Engineer: The target is a chaperonin from a Euryarchaeota archaeon, possibly just one domain of it. Its sequence: MRVLGNNVLVTQAEAETTTAGGIILQNDISSGNKPAVVISYGNGEEVTKMQLVAENKVFLDWSKSMPVELDGLKCAVIDCQHIKLIIE

Our starting binder is a nanobody, numbered sequentially along the chain: EVQLVESGGGVVQPGGSLRLSCVASRITSSFDAMAWYRQTPGNQRDWLATILLGTIIKYADSVKGRFTVSRDNAKNTVYLQMNSLRPEDTALYYCRDSVRDYWGQGTLVTVSS

A model of the two together, with the target as the first chain:
């Protein structure tokens, strides 16, 4: 698998959580308040300038992302221009 | 290139436990993404579990609560601990490097009385 151009492959930082009563706790609006974790990125000029590394955490505009599934994980591809913050 | 070798398969009684190992040929401080699959004859491979970046773990609903994925970076090994095994868990079990799309050759698990 190879990320193309200025795109970045990300996933949500949190593992799935189930309470003792079987109720899944939800406190996000499609991860608007949670960072995404960088898995991989393309070799485009703009994304290279960002100097991302795997495991960086970022805040991004999820509405601009393309959902993909990676071996049962919910992931997304997004152009690096829609990444707003990098947490090192 | 990464070469993956699964081990730990065998014959076990229903309700029993078994731990599978997947050793990668390259030692790293962290795996990118490693997944476990299983396959029965005549069927496609079923996804079971994924461990990503050492911290993000997800299970298929069919094995959640019975199977546990873990990683030992010092041994460059990913494990699948299988508890409360059932006859329908009988399959050829594969590990996969999800990023590089490498598969092991598989290890056979047979659950029978």
């Amino acid at each position: 698998m190879r990320v193309l151009g200025n795109n970045v492959l990300v996933t949500q930082a949190e593992a799935e959580t189930t309470t003792a009563g079987g109720i899944i706790l939800q406190n996000d609006i499609s991860s608007g308040n949670k960072p995404a974790v960088v898995i991989s990125y393309g070799n485009g000029e703009e994304v290279t300038k960002m100097q991302l590394v795997a495991e960086n955490k970022v805040f991004l505009d999820w509405s601009k992302s393309m959902p993909v599934e990676l071996d049962g994980l919910k992931c997304a591809v997004i152009d690096c221009q829609h990444i707003k913050l990098i947490i090192e | 290139e990464v070469q993956l070798v699964e081990s730990g398969g065998g014959v076990v009684q229903p309700g029993g436990s078994l731990r599978l190992s997947c050793v990668a040929s390259r030692i790293t401080s962290s795996f990118d993404a490693m997944a476990w699959y299983r396959q029965t004859p005549g069927n496609q491979r079923d996804w079971l579990a994924t461990i990503l970046l050492g911290t993000i773990i997800k299970y298929a609903d069919s094995v959640k609560g019975r199977f546990t994925v873990s990683r030992d970076n010092a041994k460059n090994t990913v494990y699948l601990q299988m508890n409360s095994l059932r006859p329908e868990d009988t399959a050829l079990y594969y590990c996969r490097d999800s990023v590089r799309d490498y598969w092991g050759q598989g290890t056979l698990v047979t659950v029978s009385s």

What is the site like?

Analyst: It combines strands, carrying target residues such as V37, I39, E55, L70 and L73, with loops that include M1 and D71. Every structure and binding outcome here comes from a prediction model rather than from measurement.

Engineer: What is the expected affinity change for the K58R variant, in the binder's CDR2?

Analyst: None to speak of. The mutation keeps the positive charge, and the model cannot place the binder reliably with either residue. The starting design remains the parent sequence.

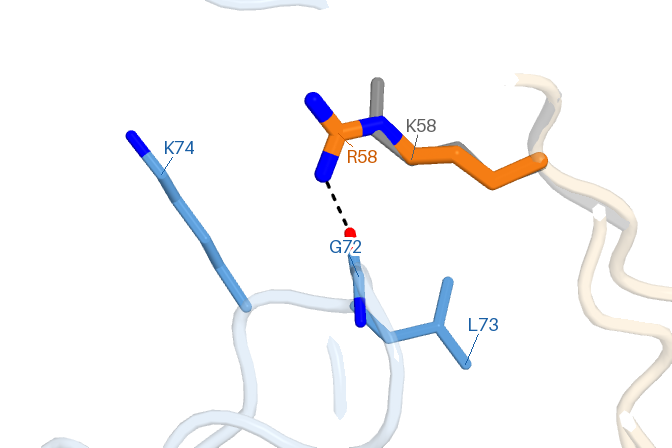
K58R near target G72, L73 and K74, with the old binder laid onto the new pose, the old side chain gray, the new one orange and target residues blue. Dashes in these pictures mark polar contacts in a single prediction; some don't hold up in repeat predictions, and the text doesn't count them.

Engineer: Will L53I and I56P in CDR2, with R96T in CDR3, let the binder engage the target more strongly?

Analyst: No, less strongly, the model predicts, so we drop them. Proline restricts the backbone and threonine removes a charge, but without a dependable pose, contacts cannot explain the decline.

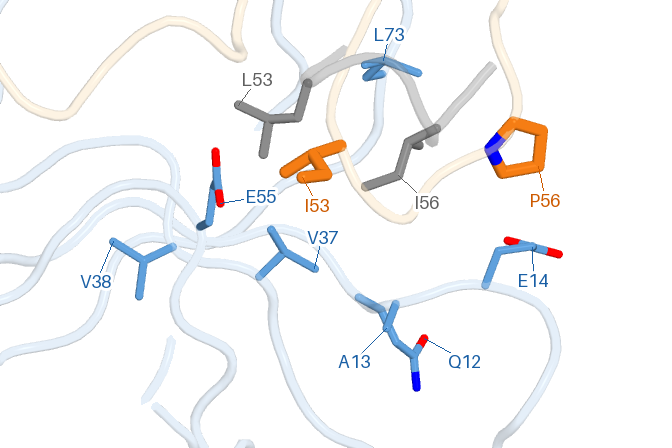
L53I and I56P with target residues including V37, E55 and L73.

Engineer: Tell me whether S98G in CDR3 affects how the binder binds the target.

Analyst: It doesn't appear to change predicted binding. The glycine, lacking serine's hydroxyl, only grazes target M1, L70 and D71. The parent sequence keeps serine.

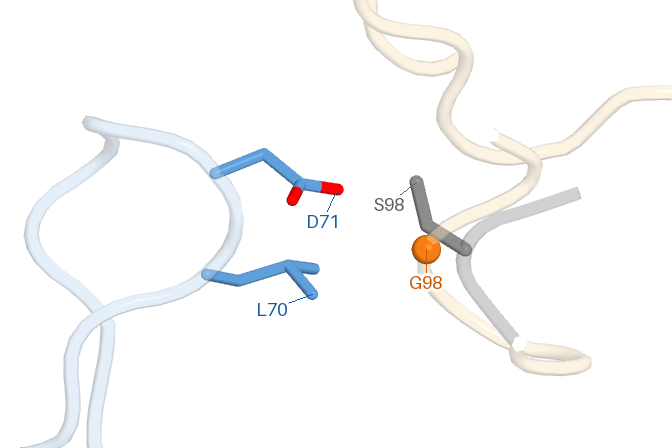
S98G with target L70 and D71.

Engineer: Up, down, or flat: binding after I56P, K58W and R96Y?

Analyst: Down, in the prediction. Aromatic rings replace positive side chains in CDR2 and CDR3, alongside the proline. The binder's placement stays uncertain, so I can't assign a cause, and we keep none of them.

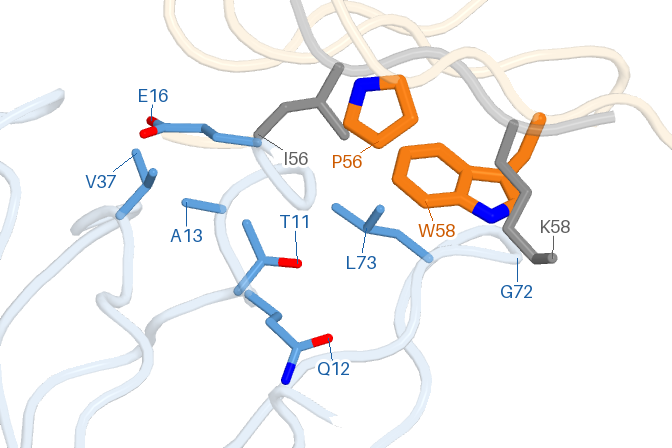
K58W and I56P with target residues including T11, V37 and L73.

Engineer: Do S30F in CDR1, K58Q and S98D cost us anything in binding?

Analyst: Yes, some predicted binding is lost. The variant adds a ring and makes the binder more negative, but again there is no trustworthy pose to interpret. The parent sequence stands.

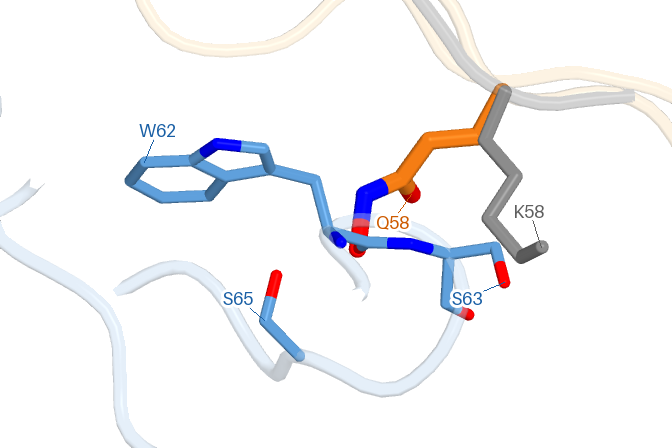
K58Q near target W62, S63 and S65, with the old binder laid onto the new pose.

Engineer: What is the expected affinity change for V99L in CDR3?

Analyst: An increase. Where the valine version has no settled position, L99 makes a backbone-to-backbone hydrogen bond with target M1 and rests against M1 and L70. Valine has the same backbone groups, so leucine's longer hydrophobic reach probably helps seat the loop. This becomes the parent sequence.

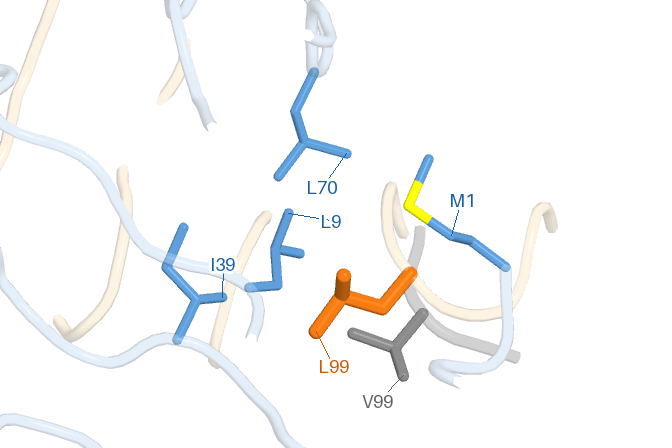
V99L with target M1, L9, I39 and L70.

Engineer: Will A33L in CDR1, together with L53S and S98T, give stronger engagement?

Analyst: Yes, stronger in the model, and all three carry forward. L33 lies against target L70, which alanine only brushes. S53 eases away from target E55, taking a greasy side chain off an acidic one. T98 keeps serine's hydrogen bond to target D71 and leans on that residue instead of L70. Binder L52 and K58 lose touch with target L73, and L99 with L70. No single mutation can take the credit.

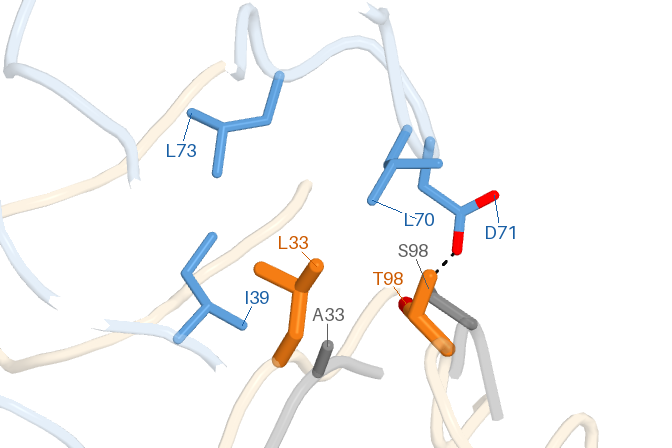
S98T and A33L with target I39, L70, D71 and L73.

Engineer: Tell me whether R96Q affects binding.

Analyst: It seems to: predicted binding weakens sharply. Binder R96 lies against target D71 and forms a salt bridge with it. Glutamine can hydrogen-bond but has no charge, and with it the model no longer settles on a pose. That suggests the charge pair anchors the interface, so arginine stays.

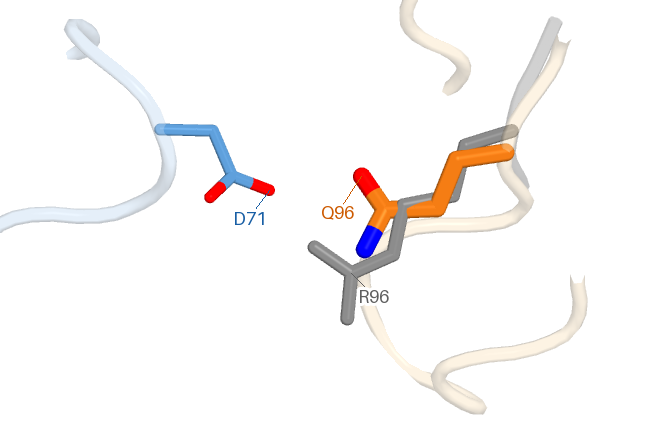
R96Q with target D71.

Engineer: Up, down, or flat: binding after T50Y in CDR2?

Analyst: Far down, as modelled. Binder T50 hydrogen-bonds to the backbone of target D71 and sits against L73. With tyrosine, the binder's placement becomes unreliable. The ring is probably too large to fit beside that loop, and we keep threonine.

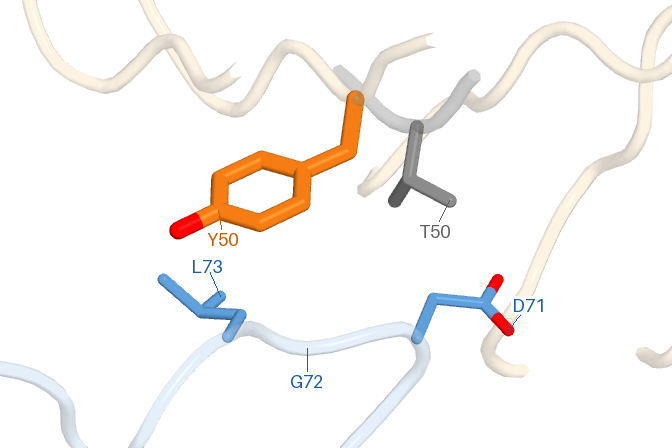
T50Y with target D71, G72 and L73.

Engineer: Do L33P, I56L and L99V cost us anything?

Analyst: Yes, the model expects weaker binding. P33 meets target I39 and L73 instead of L70. L56 only skims target T11, Q12 and V37, whereas isoleucine sits firmly on V37. V99 retains the hydrogen bond and contact with target M1, and binder F31 gains contact with target E55. The looser fit at V37 may contribute, but the effects are entangled. We discard the variant.

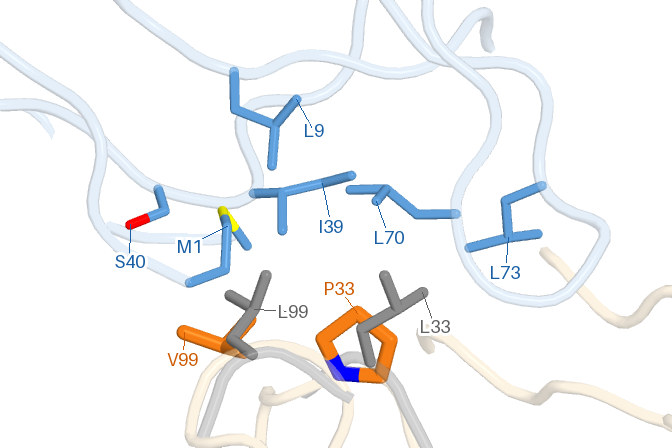
L99V and L33P with target residues including M1, I39, L70 and L73.

Engineer: What is the expected affinity change for S29T in CDR1, with L33F and T50N?

Analyst: A decrease, so the parent sequence is unchanged. Position 29 stays clear of the target either way. F33 spans target L70 and L73, while N50 keeps the bond to the D71 backbone but loses L73, perhaps for want of threonine's methyl group. Binder F31 and L52 also pick up target E55 and L73, respectively. Added contacts evidently don't guarantee a better prediction.

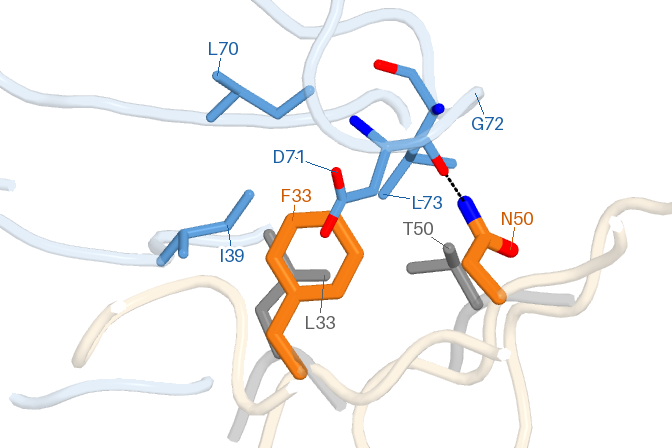
L33F and T50N with target residues including L70, D71 and L73.

Engineer: Will F31R and D32R in CDR1, plus R100S in CDR3, let the binder engage more strongly?

Analyst: Yes, more strongly by prediction, and this is the new parent sequence. R31 reaches target E55, while phenylalanine has no lasting contact. Positions 32 and 100 have none before or after. Binder L52 also gains E55, and I56 gains target A13. A more positive CDR1 plausibly suits the glutamate, though no salt bridge appears and the mutations aren't tested separately.

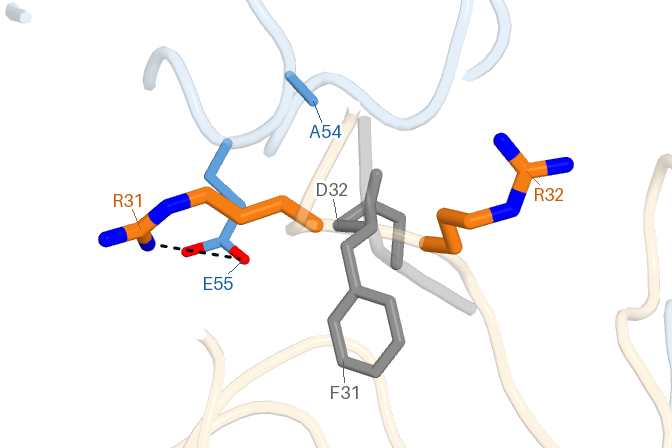
F31R and D32R with target A54 and E55.

Engineer: Tell me whether I56W affects how the binder binds.

Analyst: It seems to: modelled binding weakens greatly. Isoleucine touches target A13 and V37, and tryptophan extends that to T11 and E55, while binder K58 gains target L73. However, R31 comes off E55, and R96 no longer lies snugly against D71. The bulky ring may be levering the binder away from more useful contacts. We drop it.

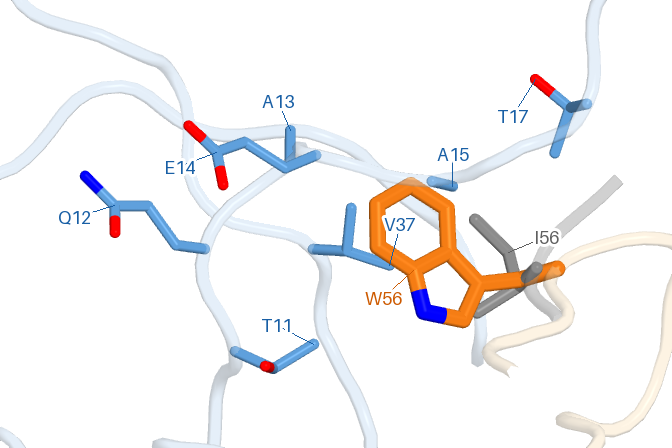
I56W near target residues including T11, A13 and V37, with the old binder laid onto the new pose.

Engineer: Up, down, or flat: binding after I56V?

Analyst: Up, the model says, and valine joins the parent sequence. One carbon smaller than isoleucine, it gives up target A13 but holds V37. The contacts alone don't explain the gain. My inference is that a compact side chain, branched near the backbone, covers V37 without crowding its surroundings.

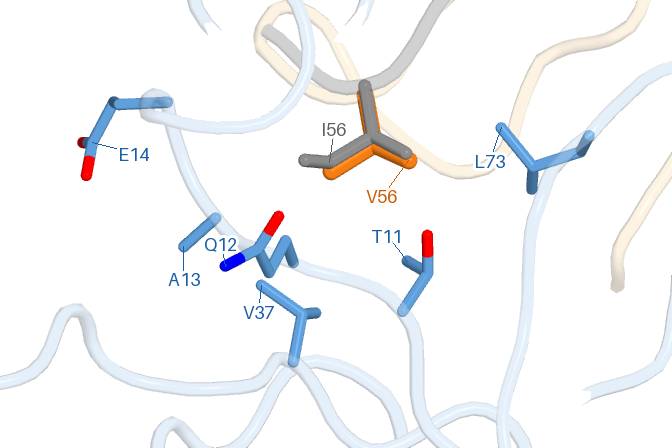
I56V with target residues including T11, A13 and V37.

Engineer: Do L52Y in CDR2, R96Y and L99I cost us anything?

Analyst: Yes, a great deal of predicted binding, and the pose shifts. Y52 keeps leucine's contacts with target I39 and E55, adds V37, and hydrogen-bonds to the backbone of V38 and E55. Binder R32 gains a salt bridge to E55. But Y96 touches target D71 without a salt bridge, and I99 keeps M1 while losing L9. Binder L33 also leaves target I39 and L73, and R31 leaves A54. Given R96Q, the missing charge is a likely contributor. Nothing carries forward.

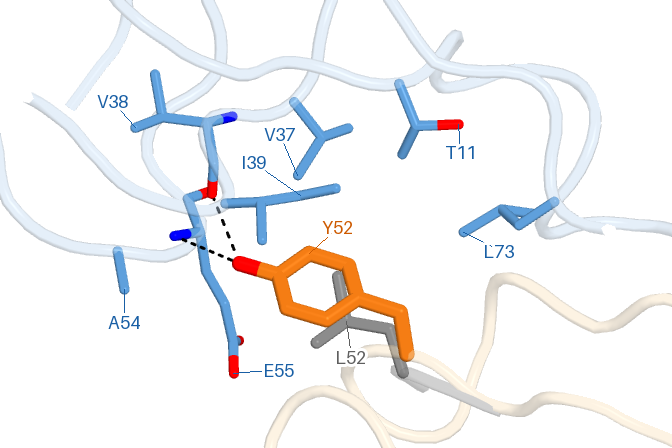
L52Y near target residues including V37, V38, I39 and E55, with the old binder laid onto the new pose.

Engineer: What is the expected affinity change for V56L, K58H and T98V?

Analyst: A large decrease, so we set them aside. L56 slips off target V37 and only brushes T11, Q12 and E14. H58 sits more firmly on target L73 than lysine does. V98 has threonine's shape without its hydroxyl, so it touches target D71 but loses the hydrogen bond. Binder L33, T50 and L52 also let go of target I39, L73 and E55, respectively. The blame can't be apportioned.

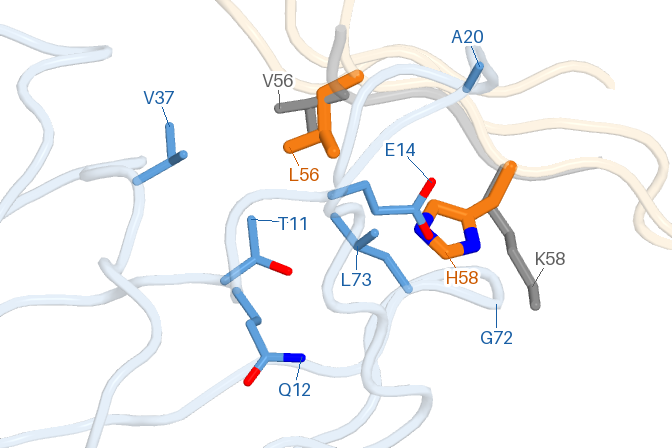
V56L and K58H with target residues including T11, V37 and L73.

Engineer: Will S53R let the binder engage the target more strongly?

Analyst: No, far less strongly in the prediction. Both residues touch target E55, but arginine forms no salt bridge despite its opposite charge. Binder R32 takes over target A54 from R31, V56 loses V37, and L99 loses L9. The long side chain probably disturbs the seating of the whole binder. Serine stays.

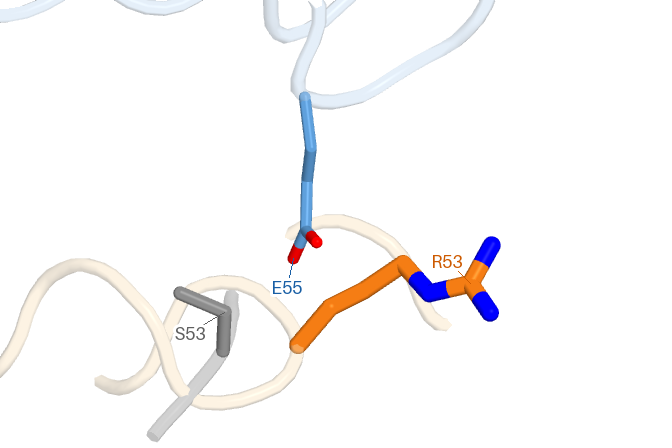
S53R with target E55.

Engineer: Which design comes out best overall?

Analyst: The one carrying F31R, D32R, A33L, L53S, I56V, S98T, V99L and R100S. It is predicted to bind far better than the start, with moderate confidence in the interface: EVQLVESGGGVVQPGGSLRLSCVASRITSSRRLMAWYRQTPGNQRDWLATILSGTVIKYADSVKGRFTVSRDNAKNTVYLQMNSLRPEDTALYYCRDTLSDYWGQGTLVTVSS

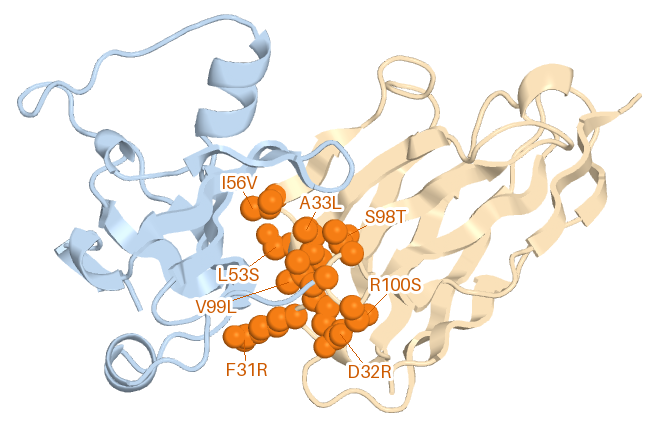
The whole final complex, with the target pale blue, the binder pale orange and side chains that differ from the start as orange spheres.

Engineer: What does this target want from a binder?

Analyst: The predictions favor a polar cradle around target D71. Binder R96 supplies a salt bridge, T98 and framework Y37 add hydrogen bonds, T50 and framework W47 bond to its backbone, and A35 sits alongside. Of these, the positive charge at 96 and a small residue at 50 have the most direct support.

Around that, they favor aliphatic side chains on the binder: L99 against target M1 and L9, with its backbone bond to M1, L33 against I39 and L73, L52 against I39, and a compact V56 on V37. Near target E55, they favor binder R31 and a small S53, although both arrive with other mutations.

They argue against neutralizing position 96, large rings at 50 or 56, and arginine at 53. Removing the hydroxyl at 98 or putting leucine at 56 looks risky, on less direct evidence. New contacts that displace existing ones can leave predicted binding much weaker.